User: What is the target?

Model: It is a Bacillus protein annotated as a group-specific protein, and the binder is a nanobody. All structures and binding outcomes discussed here are computed, not measured.

User: Here are the sequences, numbered sequentially along each chain rather than by an antibody scheme.

Target: MIRLMFDNIQVAHQEGAIKNCSLVLEKDVNDFFIPKDLFRNGSTKISKKDLLEWIGCRIFPEHRVDCDKLLKQLDLNKYDPLEIAKKTKVCLVEDAWWLTFSEKDNFRNDTLRGKLGFEEWSNKL

Starting nanobody: DVQLQESGGGLVQAGGSLRLSCAASGSIAGFDLKGWWRQAPGKEREFVARINNRGETYLADSVKGRFTISIDSAENTLALQMNRLKPEDTAVYYCFAVLVQVYWGQGTQVTVSS

Co-folded model of the target and the binder:
Amino acid sequence: MIRLMFDNIQVAHQEGAIKNCSLVLEKDVNDFFIPKDLFRNGSTKISKKDLLEWIGCRIFPEHRVDCDKLLKQLDLNKYDPLEIAKKTKVCLVEDAWWLTFSEKDNFRNDTLRGKLGFEEWSNKL
Amino acid sequence: DVQLQESGGGLVQAGGSLRLSCAASGSIAGFDLKGWWRQAPGKEREFVARINNRGETYLADSVKGRFTISIDSAENTLALQMNRLKPEDTAVYYCFAVLVQVYWGQGTQVTVSS
């Protein structure tokens, strides 16, 4: 089950099977934690197509010169956005939004941002 | 295989300056993010500064106005210029660089005497 997270705060969850899933916002989520480039125009539910586009903006692009080296570092042999997302949790180093793909996924241990431990948003609650 | 090596640490009087450098086994410009952490004895590590591949910088509040981070393309190094040093800046300074993994250097000691 896919969950959208900001640090340790659950923002949205998967509805339906991965083949044709949607993400649905949690009730009473603080607006600060809602990624507006994903949940546009006040939407509370987004399609798999919207999710895949958002993932694509948060992983390295296929045309990047060092793409093959990055794939090898992730233990991948071809460019597949979902498989890359499962490895990186789509976490950028510059924000704390990420995706979990299992209950054992952990921000501090499994994302670049979490491993680095930057503190810029601790005062925004 | 990525290797990072810090240099430029040492002993300096309070109010003085030091410049740290971090060399990479490959091109330093090739990393998406690079920067510095520090750890004083008996304390948790602390973020100092970072620069991304577009040249945008972010510094911790404790060092803003005193420290500057930059890329020296000619020397292929990441630099941290530290001015108006205080005894509380005493720490081991670690370079880090990021692609799909975080890479760390071995650290360089900075000691600021009063």

What does the site look like?

Model: The target's helices supply Leu70, Gln73, Leu74, Leu112, Lys115 and Leu116, and its loops add Phe60, Arg64, Val93, Glu94 and Phe118. The nanobody lays CDR3 against the helical residues and sets framework aromatics against Phe118, while CDR1 and CDR2 add polar contacts. The starting nanobody is the first baseline, meaning the best design so far.

User: How does D32W/L99Y/V100Y/Q101F change predicted binding?

Model: It erodes it, so the baseline stands. Originally, binder Asp32 forms a salt bridge with target Arg64. In CDR3, Leu99 rests on target Leu70, Val100 nestles among target Phe60, Leu70, Gln73 and Leu74, and Gln101 grazes the surface. The mutant has no reliable placement. Lost charge pairing and crowding by aromatic rings are both plausible causes.

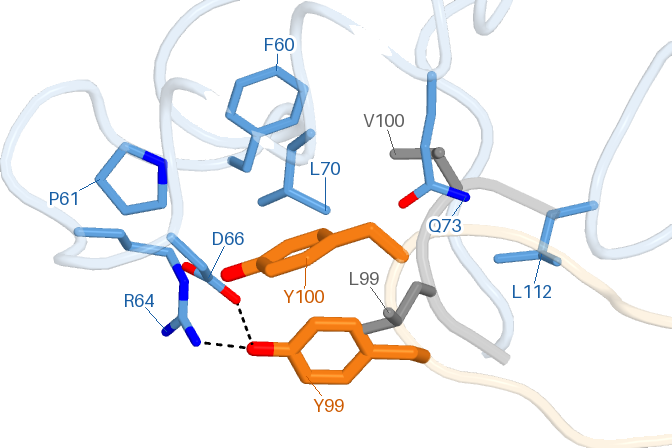
V100Y and L99Y near target Phe60, Leu70 and Gln73, with old side chains gray, new ones orange and target residues blue. Only one of the repeated predictions is pictured each time, with dashes for its possible hydrogen bonds; the description keeps to bonds found in a majority of the models.

User: Would you expect L99E/Y103V to destabilise the complex?

Model: Yes, it is likely destabilised, and the baseline is unchanged. Binder Leu99 covers target Leu70, and binder Tyr103 hydrogen-bonds to target Gln73. The mutant's position is uncertain, but a carboxylate is a poor partner for leucine, and valine lacks tyrosine's reach.

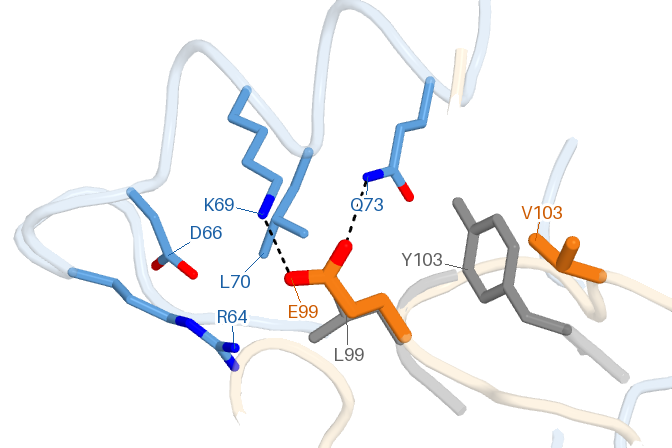
L99E and Y103V with target Asp66, Lys69, Leu70 and Gln73.

User: What's R50K/Y103F likely to do to binding?

Model: Likely next to nothing, so neither mutation is kept. In CDR2, Lys50 retains arginine's packing on target Phe118 but loses both the salt bridge to target Glu120 and the proximity to like-charged target Arg113. Binder Phe103 leans on target Gln73 instead of hydrogen-bonding to it. Binder Val98 gains target Leu116, while Asn52 loses its hydrogen bond to target Glu94. Gains and losses may cancel.

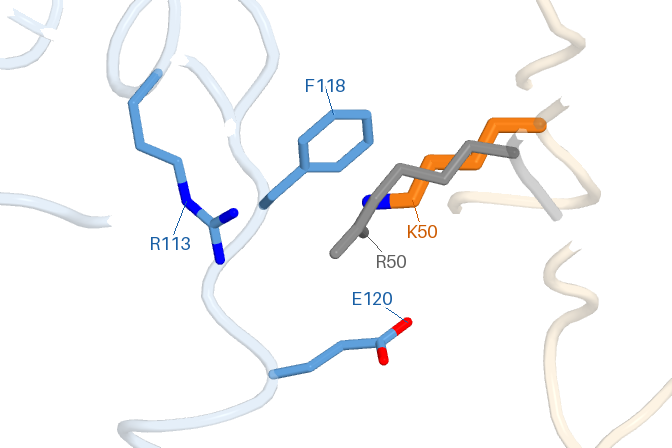
R50K beside target Arg113, Phe118 and Glu120.

User: How does F31L/V98T change binding?

Model: It boosts predicted binding, making this the new baseline. CDR1 position 31 has no consistent target contact with either side chain. Binder Val98 packs against target Leu112, whereas the more polar Thr98 only brushes target Val93 and Leu116. Binder Val102 picks up Leu112, and the Asn52 bond to target Glu94 disappears. These shifts don't clearly explain the gain.

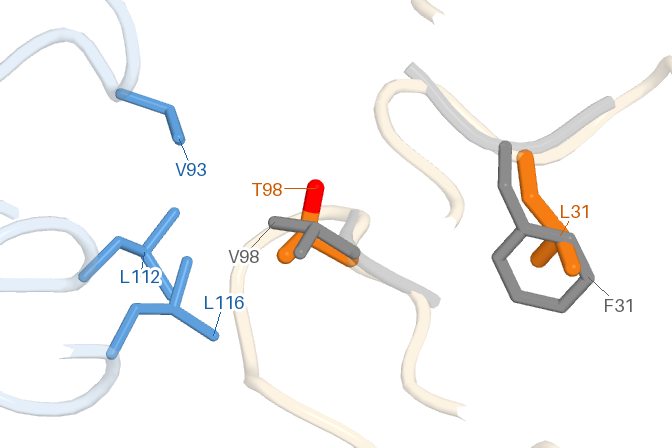
V98T and F31L with target Val93, Leu112 and Leu116.

User: Would L33M/F96V destabilise the complex?

Model: No, it is likely stabilised, and the baseline takes both mutations. In CDR1, Leu33 contacts target Val93 and Phe118, while Met33 contacts Val93 and Leu116. Binder Phe96 presses on target Leu116 and Phe118, but Val96 hardly reaches Leu116. Framework Trp37 gains a hydrogen bond to the Leu116 backbone, although binder Arg50 and Gln101 lose polar links to target Glu120 and Gln73. Perhaps removing the ring lets the framework settle closer.

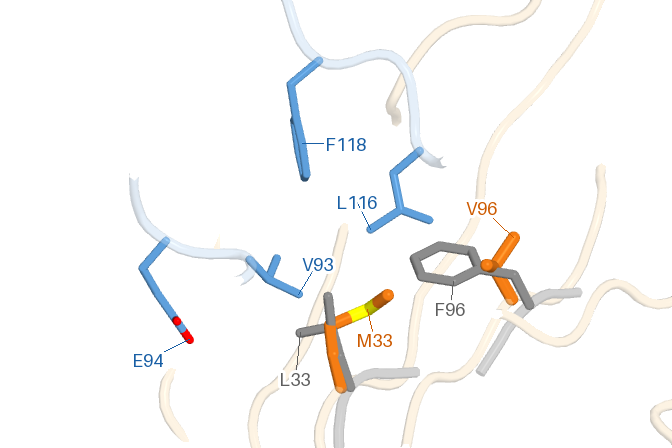
L33M and F96V among target Val93, Leu116 and Phe118.

User: What is the likely effect of G30T/R50D/V100Q/Q101F?

Model: Its predicted binding is much weaker, so none of the four is adopted. Binder Gly30 and Gln101 only skim the target, but Arg50 lies on target Phe118 and Val100 fills the hollow around target Leu70. No dependable pose emerges for the mutant. Reversing the charge at 50 and putting an amide in a greasy hollow could each be costly.

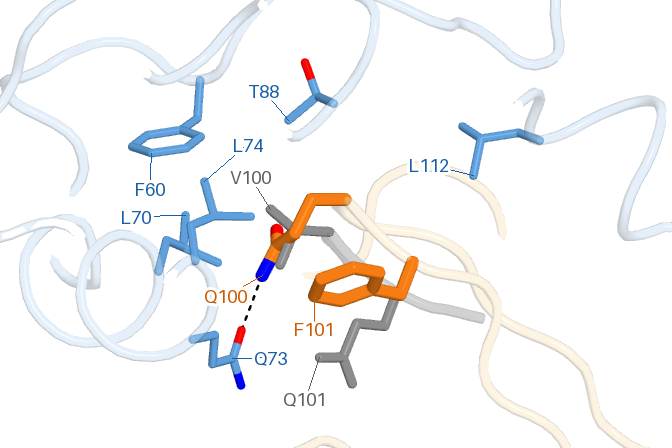
V100Q and Q101F near target Phe60, Leu70, Gln73 and Leu74.

User: How does M33G/L99G alter binding?

Model: It sharply erodes predicted binding, and the baseline stays. Binder Met33 covers target Val93 and Leu116, and binder Leu99 covers target Leu70. The mutant cannot be placed with confidence. Glycine removes both hydrophobic side chains and probably loosens both loops.

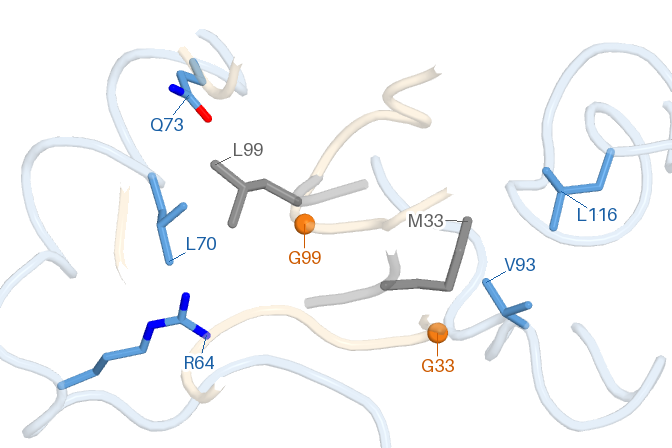
L99G and M33G with target Leu70, Val93 and Leu116.

User: Do you expect V102T/Y103N to destabilise the complex?

Model: Yes, it is likely much less stable, so both are dropped. Binder Val102 sits against target Leu112, Lys115 and Leu116, with Tyr103 bonded to target Gln73. The mutant's pose is unresolved. Threonine keeps valine's shape but brings a hydroxyl to a nonpolar patch, and asparagine may be too short to stand in for tyrosine.

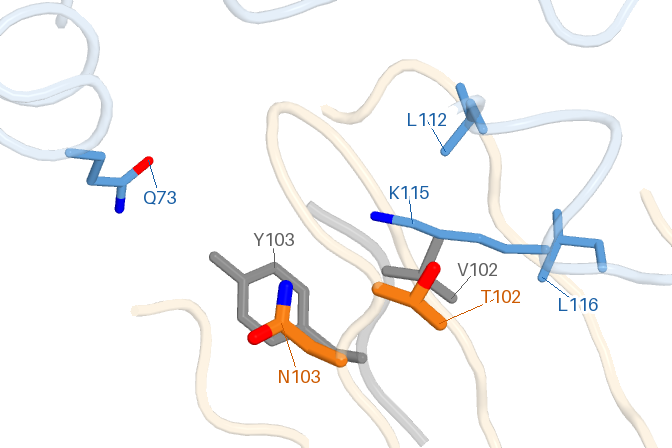
V102T and Y103N beside target Gln73, Leu112, Lys115 and Leu116.

User: What's E56D/T57I/Y58F/Y103F likely to do?

Model: It is expected to enhance binding, and all four enter the baseline. CDR2 positions 56 and 57 make no lasting target contact before or after. Binder Phe58 just reaches target Glu94, where Tyr58 has no regular partner. Binder Phe103 gives up the hydrogen bond to target Gln73, and Met33 loses target Val93. The contacts don't account for the improvement, though that hydrogen bond appears dispensable.

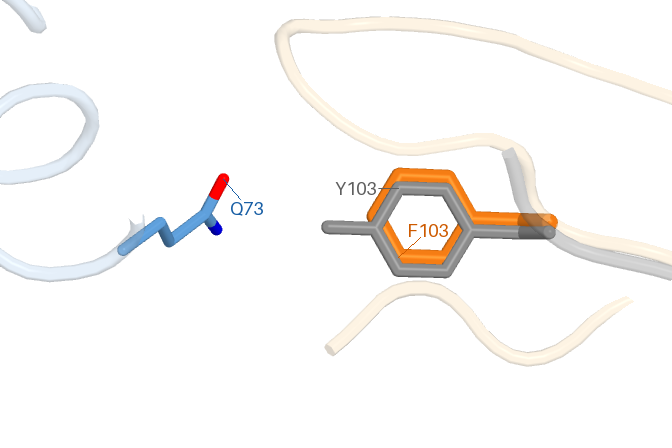
Y103F next to target Gln73.

User: Briefly, how does R50S/V100F change binding?

Model: It greatly erodes predicted binding, leaving the baseline in place. Binder Arg50 now pairs with target Glu94 and packs on Phe118, and Ser50 does neither. Binder Phe100 keeps valine's partners and adds target Thr88, while Met33 regains target Val93 and Asn52 bonds to Glu94 again. Losing arginine may outweigh these gains, or the ring may fit poorly.

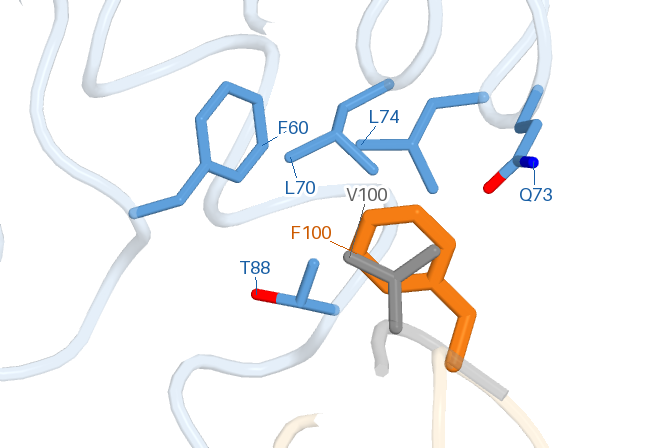
V100F among target Phe60, Leu70, Gln73, Leu74 and Thr88.

User: Should G30D/V102L destabilise the complex?

Model: Yes, that is the prediction, so neither carries forward. Binder Asp30, like glycine, only grazes target Arg64 and forms no salt bridge. Binder Leu102 keeps target Lys115 and Leu116 but loses Leu112, and binder Arg50 comes near positively charged target Arg113. Valine's compact shape may suit this patch better.

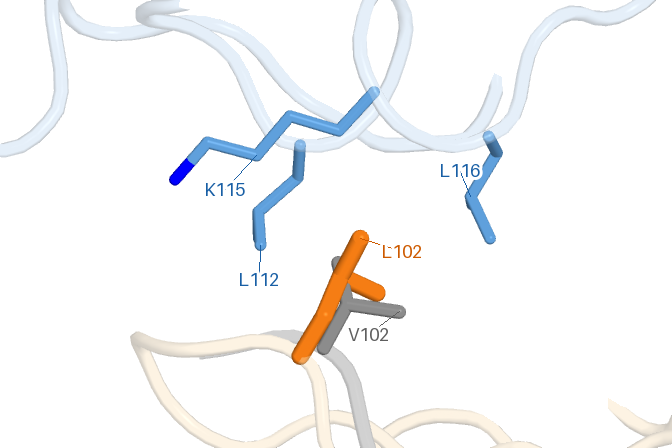
V102L against target Leu112, Lys115 and Leu116.

User: What's G30S/M33L/F58Y/T98V likely to do to binding?

Model: Likely diminish it, so the baseline holds. Binder Ser30 skims target Arg64 as glycine does. Binder Leu33 touches target Val93 instead of methionine's partner Leu116, and Tyr58 loses a faint contact with target Glu94. Binder Val98 meets target Leu112 and Leu116, just as Thr98 now does. Reduced coverage of Leu116 might matter, but these small differences leave the cause unclear.

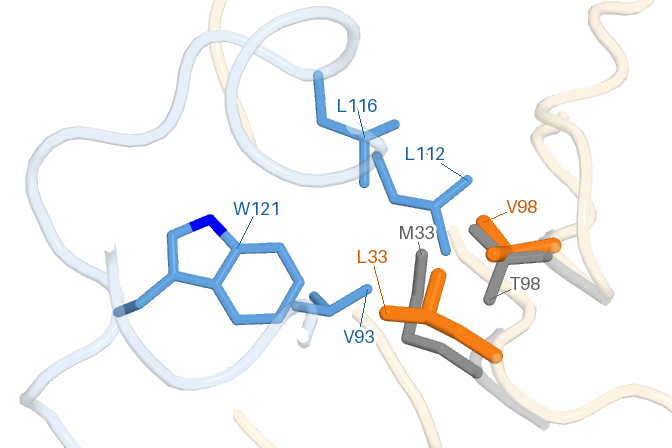
T98V and M33L with target Val93, Leu112 and Leu116.

User: How does F58K/V102Y affect binding?

Model: Predicted binding falls steeply, and the mutant is set aside. Binder Phe58 has only a glancing contact with target Glu94, whereas Val102 is tucked against target Leu112, Lys115 and Leu116. No trustworthy pose remains. Tyrosine may be too large there, though the lysine could also contribute.

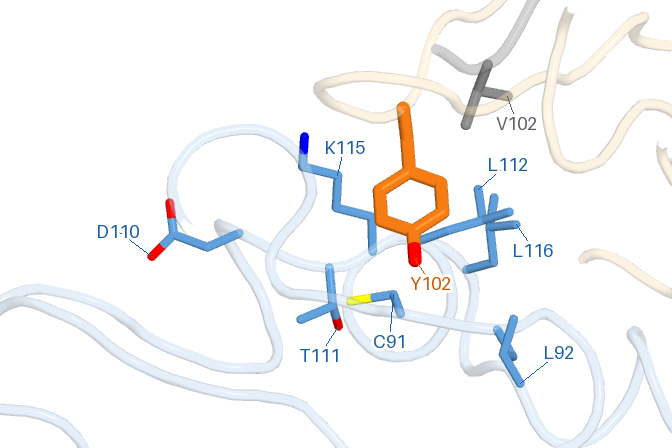
V102Y near target Leu112, Lys115 and Leu116.

User: Would you expect G30L/D32V to destabilise the complex?

Model: Yes, it is likely severely destabilised, and the baseline remains. Binder Gly30 lies at the edge of target Arg64, which forms a salt bridge with binder Asp32. The mutant's placement is doubtful. Valine cannot pair with that charge, and replacing glycine may also strain CDR1.

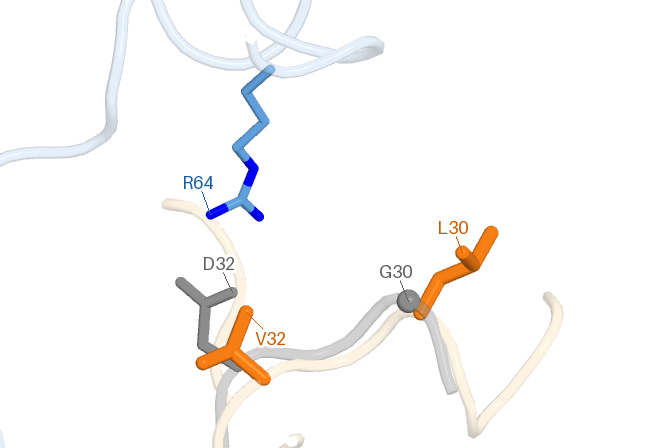
D32V and G30L near target Arg64, with the mutant laid onto the baseline's pose.

User: What's R50Y/V102W likely to do?

Model: It is predicted to diminish binding greatly, so neither is retained. Binder Arg50 engages target Glu94 and Phe118, and binder Val102 fits beside target Leu112 and Leu116. The prediction settles on no clear arrangement for the mutant. Tyrosine cannot supply the salt bridge, and tryptophan probably overfills valine's space.

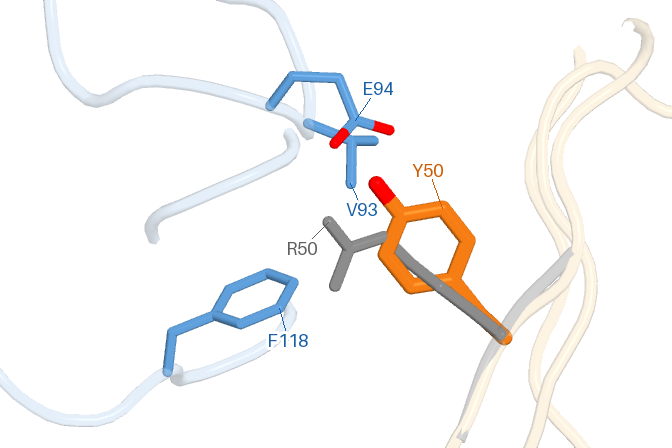
R50Y near target Val93, Glu94 and Phe118, with the mutant laid onto the baseline's pose.

User: How does R50T/V102G change binding?

Model: It strongly erodes predicted binding, and the baseline is kept. The same binder contacts are at stake, and again the pose is unreliable. Threonine lacks the charge and length that arginine offers target Glu94 and Phe118, while glycine presumably leaves target Leu112 and Leu116 less covered.

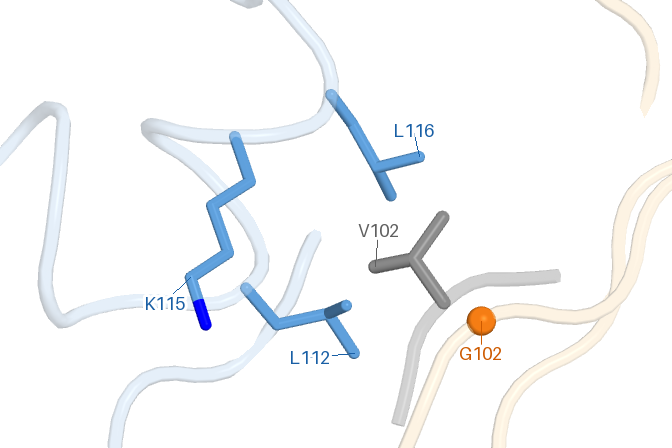
V102G beside target Leu112, Lys115 and Leu116.

User: Which design is best overall?

Model: The one carrying F31L/L33M/E56D/T57I/Y58F/F96V/V98T/Y103F. Its predicted binding is far better than the starting nanobody's, and its interface is confidently modelled.

Final nanobody: DVQLQESGGGLVQAGGSLRLSCAASGSIAGLDMKGWWRQAPGKEREFVARINNRGDIFLADSVKGRFTISIDSAENTLALQMNRLKPEDTAVYYCVATLVQVFWGQGTQVTVSS

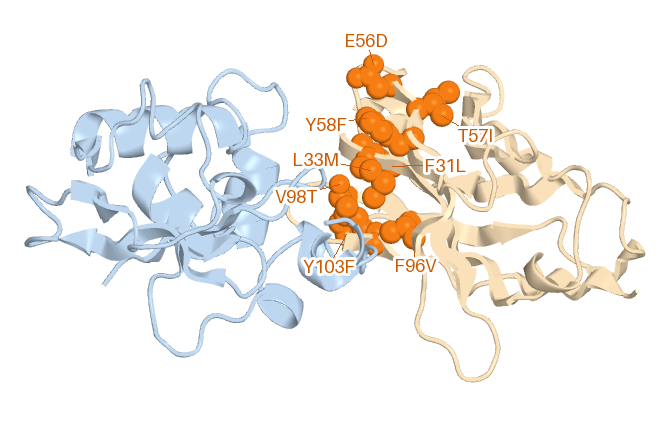
The whole final complex, with the target pale blue, the binder pale orange and side chains that differ from the start as orange spheres.

User: What does this target want from a binder?

Model: The predictions favor compact hydrophobic side chains in CDR3: Leu99 on target Leu70, Val100 among target Phe60, Leu70, Gln73 and Leu74, and Val102 against target Leu112, Lys115 and Leu116. Target Leu116 is a hub, also met by binder Met33, Trp37, Thr98 and Trp104, while binder Trp37 and Phe47 cover target Phe118.

Around that core, they favor an acid at binder position 32 for target Arg64, and a long positive side chain at 50 that lies on target Phe118 and can reach Glu94. Either tyrosine or phenylalanine is tolerated at 103, and the best design has a small valine at 96.

They disfavor mutants with aromatic or polar residues at 99, 100 or 102, glycine at 33, 99 or 102, any tested replacement of Gly30, or no matching charge at 32 or 50. Every mutant combines several mutations, so these preferences are inferences rather than isolated effects.